# Mutating a minibinder against a bacterial glyoxalase superfamily protein

The target is a bacterial protein of the glyoxalase/bleomycin resistance protein/dioxygenase superfamily.

Target sequence: MSTTTFTALQPFVPGGADYAASRQLFAALDFVEEWEAGDVCGFRSGPVSFILQDFHDDHFAHNLMLRICVADLDAWWKDMKQRDLETRFPGFRLGEPTDFPWGREVHMIDLAGVCWHIASD

Starting binder sequence: MKRYTREERDEIILEGIMAAMARYDGYAELFFRAREAYHRAKKEGLSDDEIIQRLFDAIGARPEDRAEYRRKIRERLQ

Here is the predicted structure of the unmutated complex.
């Protein structure tokens, strides 16, 4: 392996006005909180990870979008929908799978207002 | 006059709407609203002009942006 090859990308994601609720949301989405250090924590789901910040800025969060892939989009969506997350986490929104010209995607809005684009591999 | 598939026409329309959206703050929310509007419009089998109208409504586009970007989209569809 080359010593100049990157091995991961871990974006800093704002947790919004209620950081504790955001931590609970990502756990309910099957991310594992691997570590915690004051105002940040690390989340992982398989090869995917990010750092959630105790940081609130509507302008930043409302202009941040992330794209994440799952093996089976429709199965993932069905499972997540059954968890009743929109009721359990007011402000969380989970869109229906939609066929776009570039592929089938689900979009969701987290508690900070960040839009996650979920697609199949 | 070019002949595009429905999917190709949708791509041109969506690209134009996303370009209009770039003029506005709050991309994440606007993208989510546009996605919902597109999803519904696709299920209803709407025409190009109807899809464009629904998407402008979803993102709350100002009249001048609707005029500018509708023209740009139509030019690409011709």
């Amino acid at each position: 392996m080359s010593t100049t090859t990157f091995t991961a990308l871990q974006p800093f994601v704002p947790g919004g006005a209620d950081y504790a609720a955001s931590r609970q949301l990502f756990a309910a989405l099957d991310f594992v909180e691997e570590w915690e250090a004051g105002d940040v924590c690390g989340f992982r789901s398989g090869p995917v990870s990010f750092i959630l910040q105790d940081f609130h800025d509507d302008h930043f969060a409302h202009n941040l979008m992330l794209r994440i892939c799952v093996a089976d989009l429709d199965a993932w969506w069905k499972d997540m929908k059954q968890r009743d997350l929109e009721t359990r986490f007011p402000g969380f929104r989970l869109g229906e799978p939609t066929d776009f010209p570039w592929g089938r995607e689900v979009h969701m809005i987290d508690l900070a207002g960040v839009c996650w684009h979920i697609a199949s591999d | 006059m070019k002949r595009y598939t429905r999917e190709e026409r949708d791509e041109i329309i969506l690209e134009g709407i996303m370009a209009a959206m770039a003029r506005y703050d709050g991309y994440a929310e606007l993208f989510f609203r546009a996605r919902e509007a597109y999803h519904r419009a696709k299920k209803e089998g709407l025409s190009d002009d109807e899809i464009i109208q629904r998407l402008f409504d979803a993102i709350g586009a100002r009249p001048e942006d609707r005029a500018e970007y509708r023209r740009k989209i139509r030019e690409r569809l011709q």

Every structure and outcome here is a computed prediction, and none rests on a binding measurement.

1. The candidate carrying Tyr38 to Val is predicted to have lower affinity than the starting design, our first baseline. Tyr38, on the binder's second helix, lies against the target's Thr98 and Phe100. With valine, the complex cannot be modelled reliably, so there are no new contacts to inspect. A short, branched side chain probably cannot cover the surface that the ring reaches, and Tyr38 stays.

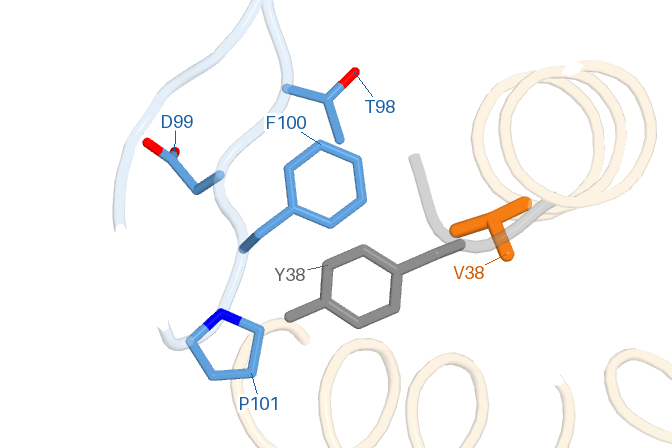
Tyr38 to Val near target Thr98 and Phe100, with the old side chain in gray, the new one in orange and target residues in blue. The close-ups each come from a single predicted structure, whose polar contacts are dashed; only those that persist from model to model count as bonds in the text.

2. If the binder undergoes Phe32 to Met, its complex with the target is expected to form less readily. Phe32, also on the second helix, rests on a patch made by target Arg93, Gly95, His107 and Ile109. The methionine candidate has no dependable placement on the target. Methionine is hydrophobic but flexible, which suggests that the patch favors the rigid, flat shape of a phenyl ring.

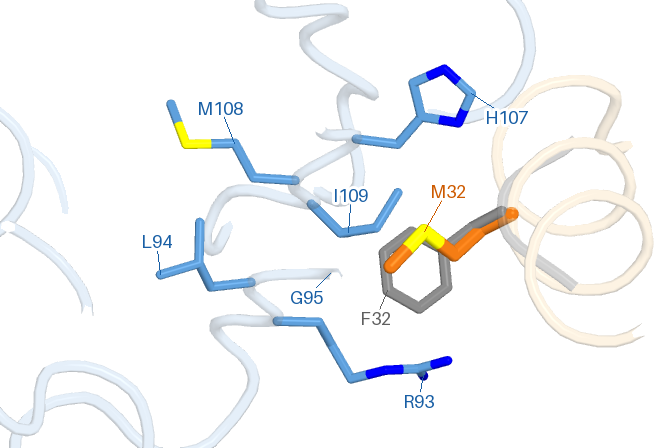
Phe32 to Met, with target Arg93, Gly95, His107 and Ile109.

3. Following Glu11 to Tyr, the binder is predicted to hold the target less tightly. Glu11 sits on the first helix and leans against target Pro101. Aromatic rings often stack well on proline, but this candidate yields no trustworthy bound structure. Tyrosine may be too bulky for the site, and the baseline is unchanged.

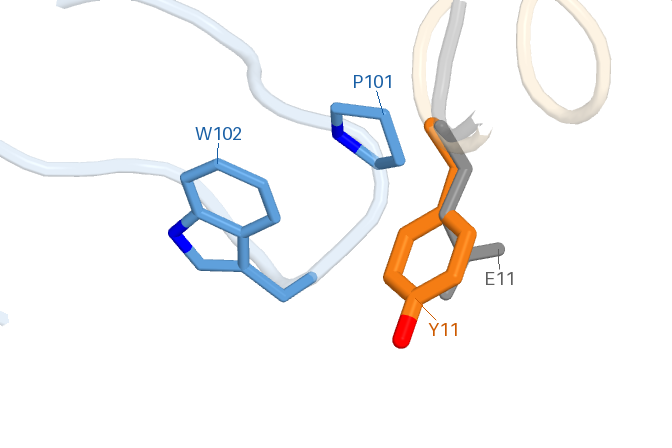
Glu11 to Tyr beside target Pro101 and Trp102.

4. Introducing His39 to Arg into the binder decreases its predicted affinity. From the second helix, His39 hydrogen-bonds to target Glu96 and Thr98 and also nestles against the threonine. Arginine might seem a natural partner for the glutamate, but the modelled complex is too uncertain to show such a pairing. The compact histidine ring plausibly suits the spacing better, and it is kept.

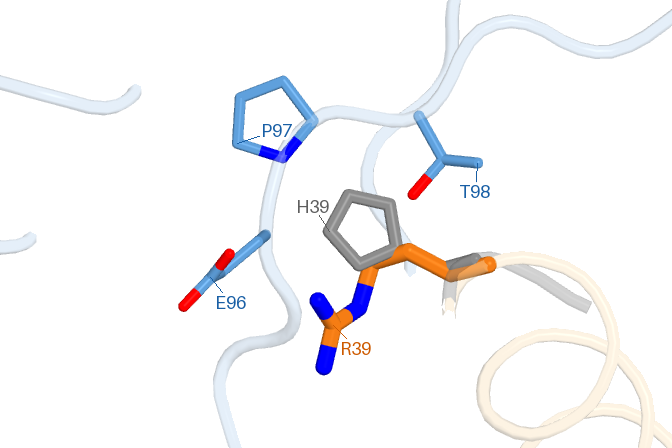
His39 to Arg, with target Glu96, Pro97 and Thr98.

5. For Phe32 to Tyr, the computed verdict is a loss. The mutation adds only a hydroxyl to the ring that meets target Arg93, Gly95, His107 and Ile109, yet the binder can no longer be placed with confidence. One possible reason is that the hydroxyl finds neither room nor a hydrogen-bond partner to repay the cost of leaving water.

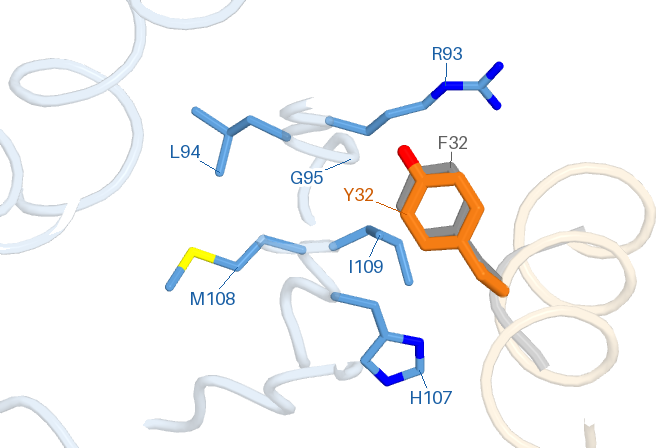
Phe32 to Tyr among target Arg93, Gly95, His107 and Ile109.

6. With Phe32 to Ser, the candidate is predicted to bind more weakly than the baseline. Serine replaces the ring lying against target His107, Ile109 and their neighbors with a small polar group, and no reliable complex emerges. The likely cost is the loss of buried nonpolar surface. The starting design remains the baseline.

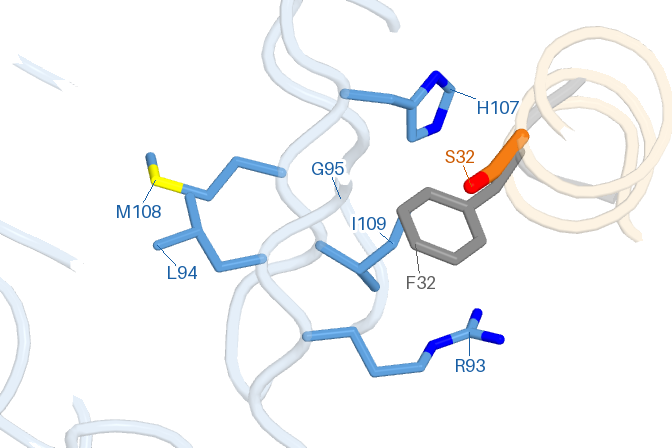
Phe32 to Ser, shown with target Arg93, Gly95, His107 and Ile109.

7. The Glu11 to Gln variant is predicted to enhance affinity. Glutamine lies against target Pro101 just as glutamate does, so the contacts alone do not explain the gain. The two side chains are nearly the same size, and a neutral amide may be easier than a negative charge to hold beside a nonpolar proline. Gln11 is carried forward in the new baseline.

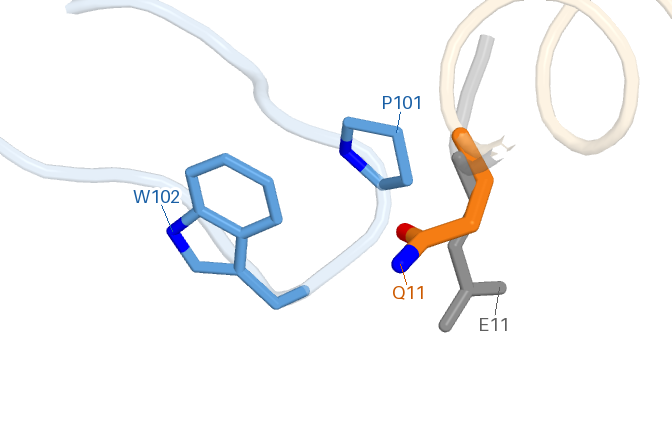
Glu11 to Gln next to target Pro101 and Trp102.

8. If the binder undergoes Glu7 to Arg, the complex is expected to form far more readily. In the baseline, Glu7 on the first helix only grazes target Pro101. Arginine settles against that proline and hydrogen-bonds to its backbone, while binder Phe32 loses a contact with target Met108. Unlike glutamate, arginine can donate a hydrogen bond to a backbone carbonyl, and this ability, with its longer reach, probably underlies the gain. Arg7 joins Gln11 in the baseline.

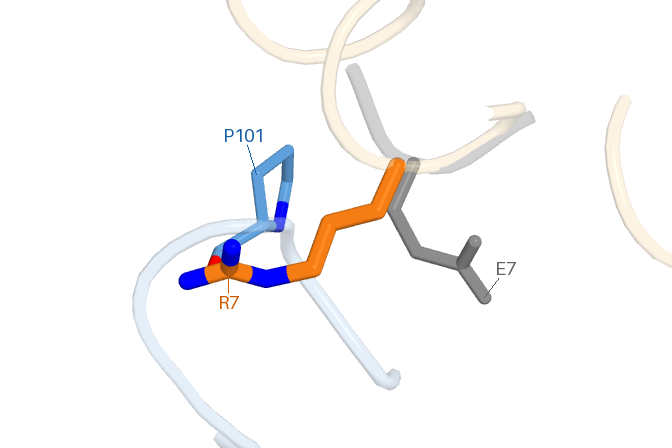
Glu7 to Arg beside target Pro101.

9. Following Gln11 to Leu, the binder is predicted to bind far less tightly. Leucine keeps the contact with target Pro101 and adds one with Trp102, so the contacts give no reason for so large a loss. Read alongside the tyrosine and glutamate results, it suggests that this position prefers a modestly sized side chain that is polar but uncharged. Gln11 stays.

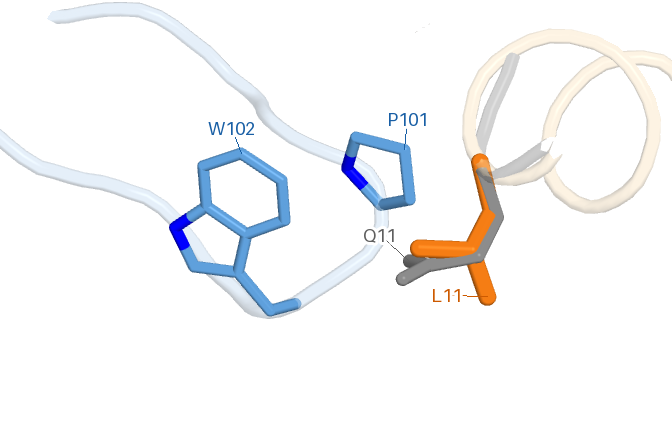
Gln11 to Leu, with target Pro101 and Trp102.

10. Introducing Lys42 to Asn lowers the binder's computed affinity. Lys42, on the second helix, makes only glancing contact with target Asp99, whereas asparagine forms a hydrogen bond to that residue's backbone. The mutation also removes a positive charge near an acidic side chain, and asparagine is less suited to a helix than lysine. Either cost could outweigh the new bond, and Lys42 is retained.

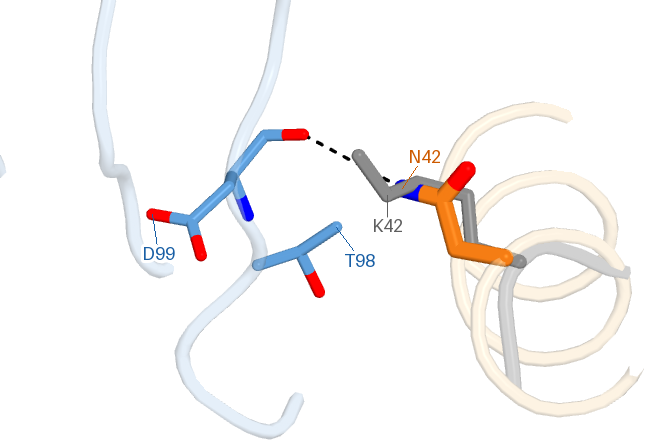
Lys42 to Asn near target Thr98 and Asp99.

11. For Arg35 to Tyr, the predicted verdict is a loss. Arg35, on the second helix, touches target Gly95, Phe100 and His107, and hydrogen-bonds to Thr98, His107 and the backbone of Glu96. Tyrosine lies against target Phe100, Trp102 and His107 and makes none of those bonds. Elsewhere, binder Tyr27 loses contact with target Met65, and binder Phe31 with target His107. The ring may be disturbing the fit of its neighbors, and the mutation is set aside.

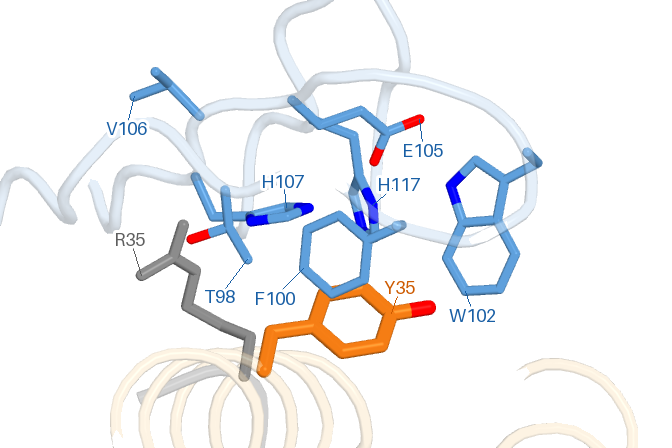
Arg35 to Tyr among target Thr98, Phe100, Trp102 and His107.

12. With Arg7 to Tyr, the candidate is expected to bind far more weakly than the baseline. The mutation removes the arginine that lies along target Pro101 and bonds to its backbone, and no credible bound arrangement is found. Since glutamate also fares much worse than arginine here, the position appears to favor a long, flexible, positively charged hydrogen-bond donor.

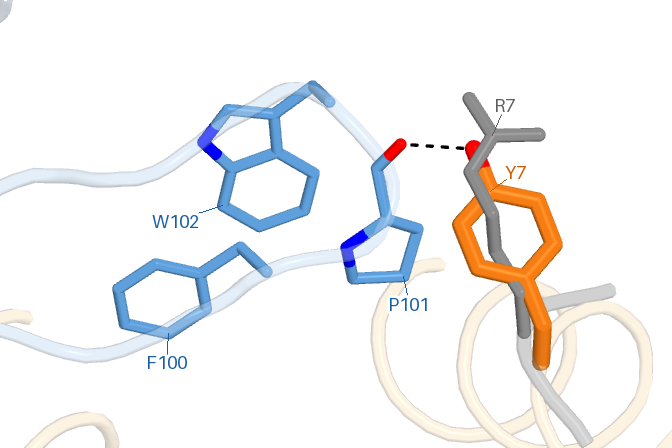
Arg7 to Tyr, with target Phe100, Pro101 and Trp102.

13. The Phe32 to Pro variant is predicted to lower affinity sharply. It gives up the ring that meets target Arg93, Gly95, His107 and Ile109, and its position on the target is left uncertain. Proline also lacks the backbone amide hydrogen that a helix uses for its internal bonds, so it may distort the second helix as well. Phe32 stays.

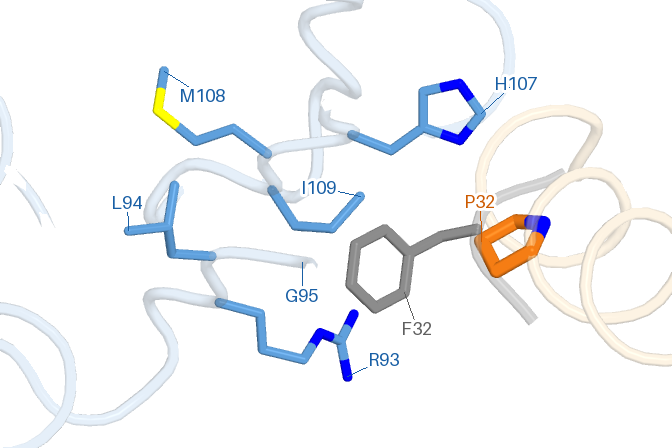
Phe32 to Pro near target Arg93, Gly95, His107 and Ile109.

14. If the binder undergoes Arg35 to Gln, the complex is predicted to form far less readily. Glutamine still touches target Phe100 and His107 but loses arginine's hydrogen bonds and its contact with Gly95. Meanwhile, binder Phe32 gains contact with target Met108, and binder His39 bonds to the backbone of target Pro97. These mixed changes do not clearly explain the size of the loss, though an amide held at the interface without a partner could be costly. The baseline is unchanged.

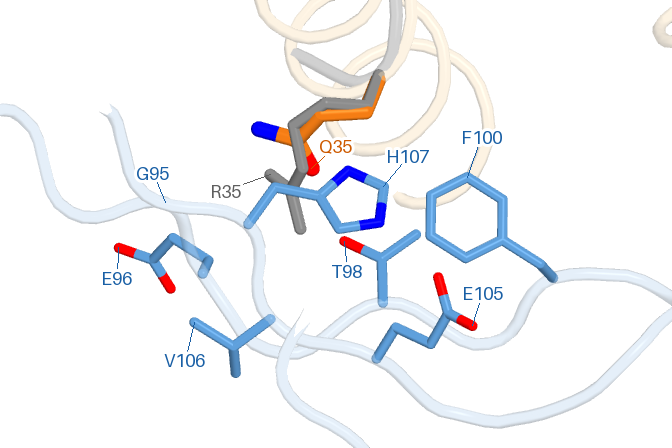
Arg35 to Gln, with target Gly95, Glu96, Thr98, Phe100 and His107.

15. Following Arg35 to Gly, the binder is predicted to hold the target more tightly. Glycine gives up all of arginine's hydrogen bonds and only brushes target Phe100, and binder His39 loses its bond to target Glu96. In exchange, binder Phe31 reaches target Trp102 and binder Phe32 reaches target Met108. The Met108 contact also appears with glutamine, so it is unlikely to explain the gain alone. Removing the side chain may let the neighboring rings settle better, without tyrosine's bulk or glutamine's unpaired amide. Gly35 enters the baseline.

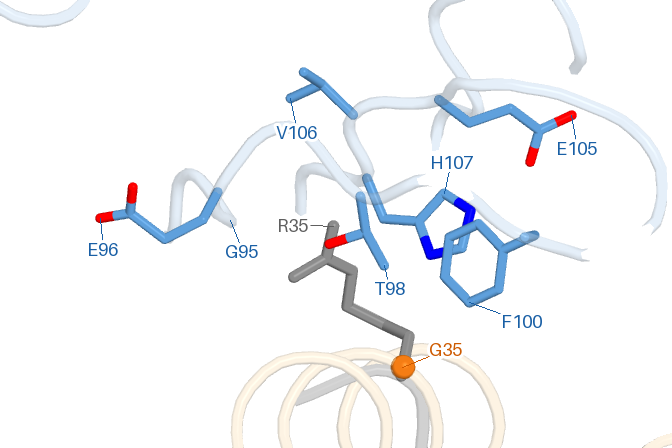
Arg35 to Gly, shown with target Gly95, Glu96, Thr98, Phe100 and His107.

16. With Phe31 to Ala, the candidate is predicted to bind more weakly than the baseline. Phe31, on the second helix, fits among target Met65, Trp102, His107 and His117, whereas alanine scarcely reaches Met65 and His107. Binder Phe32 picks up a contact with target Cys115, which apparently does not make up for the space left by the ring. Phe31 is kept.

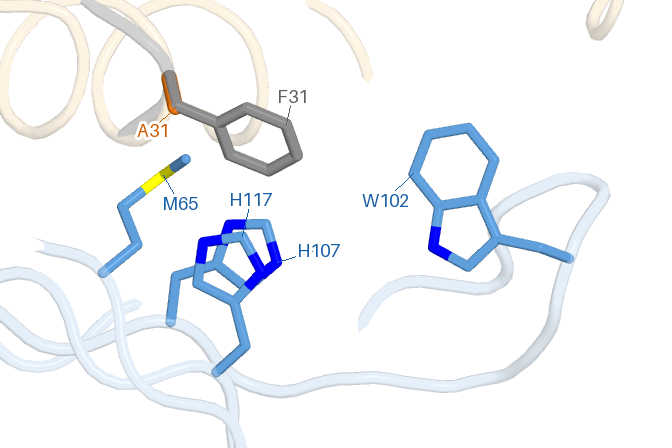
Phe31 to Ala among target Met65, Trp102, His107 and His117.

The best design of the series combines Glu7 to Arg, Glu11 to Gln and Arg35 to Gly. The predictions rank it far above the starting design and model its interface with confidence.

Final binder sequence: MKRYTRRERDQIILEGIMAAMARYDGYAELFFRAGEAYHRAKKEGLSDDEIIQRLFDAIGARPEDRAEYRRKIRERLQ

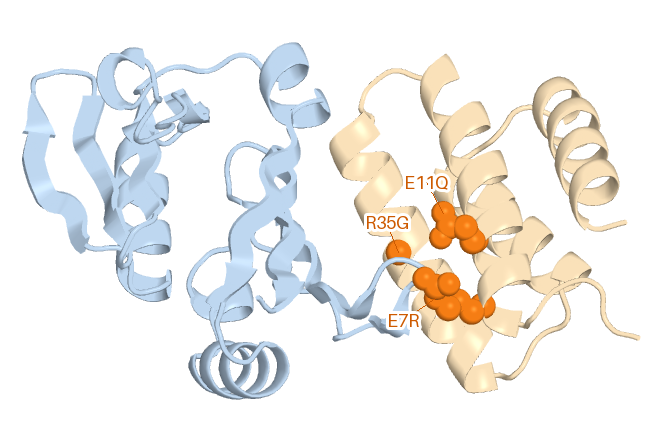
The whole final complex, with the target in pale blue, the binder in pale orange and the side chains that differ from the start as orange spheres.

For this target, the predictions favor a binder whose first helix lies along the target's Pro101 and Trp102. Binder position 7 does best with arginine, which can bond to the proline's backbone, and far worse with glutamate or tyrosine. Position 11 prefers neutral, polar glutamine to glutamate, tyrosine or leucine. Binder Leu14 and Met18 supply nonpolar contact with the same target loop, though neither is varied here.

On the binder's second helix, the predictions favor rings: Phe31 against target Met65, Trp102, His107 and His117, Phe32 on the patch around target Ile109, and Tyr38 and His39 beside target Thr98. Methionine, tyrosine, serine and proline all fall short at binder position 32, as do alanine at 31, valine at 38 and arginine at 39. Position 35 does best as glycine, with arginine ahead of tyrosine and glutamine, and position 42 prefers lysine to asparagine. In the model, binder residues 25 to 28 also hydrogen-bond to target His59, His62 and Asn63, and binder Glu29 forms a salt bridge with target Arg93, but no candidate tests their importance.

Overall, the predictions favor keeping the aromatic side chains and apparently giving them room. They argue against choosing a mutation simply because it adds a contact or a hydrogen bond, as leucine at 11 and asparagine at 42 both show.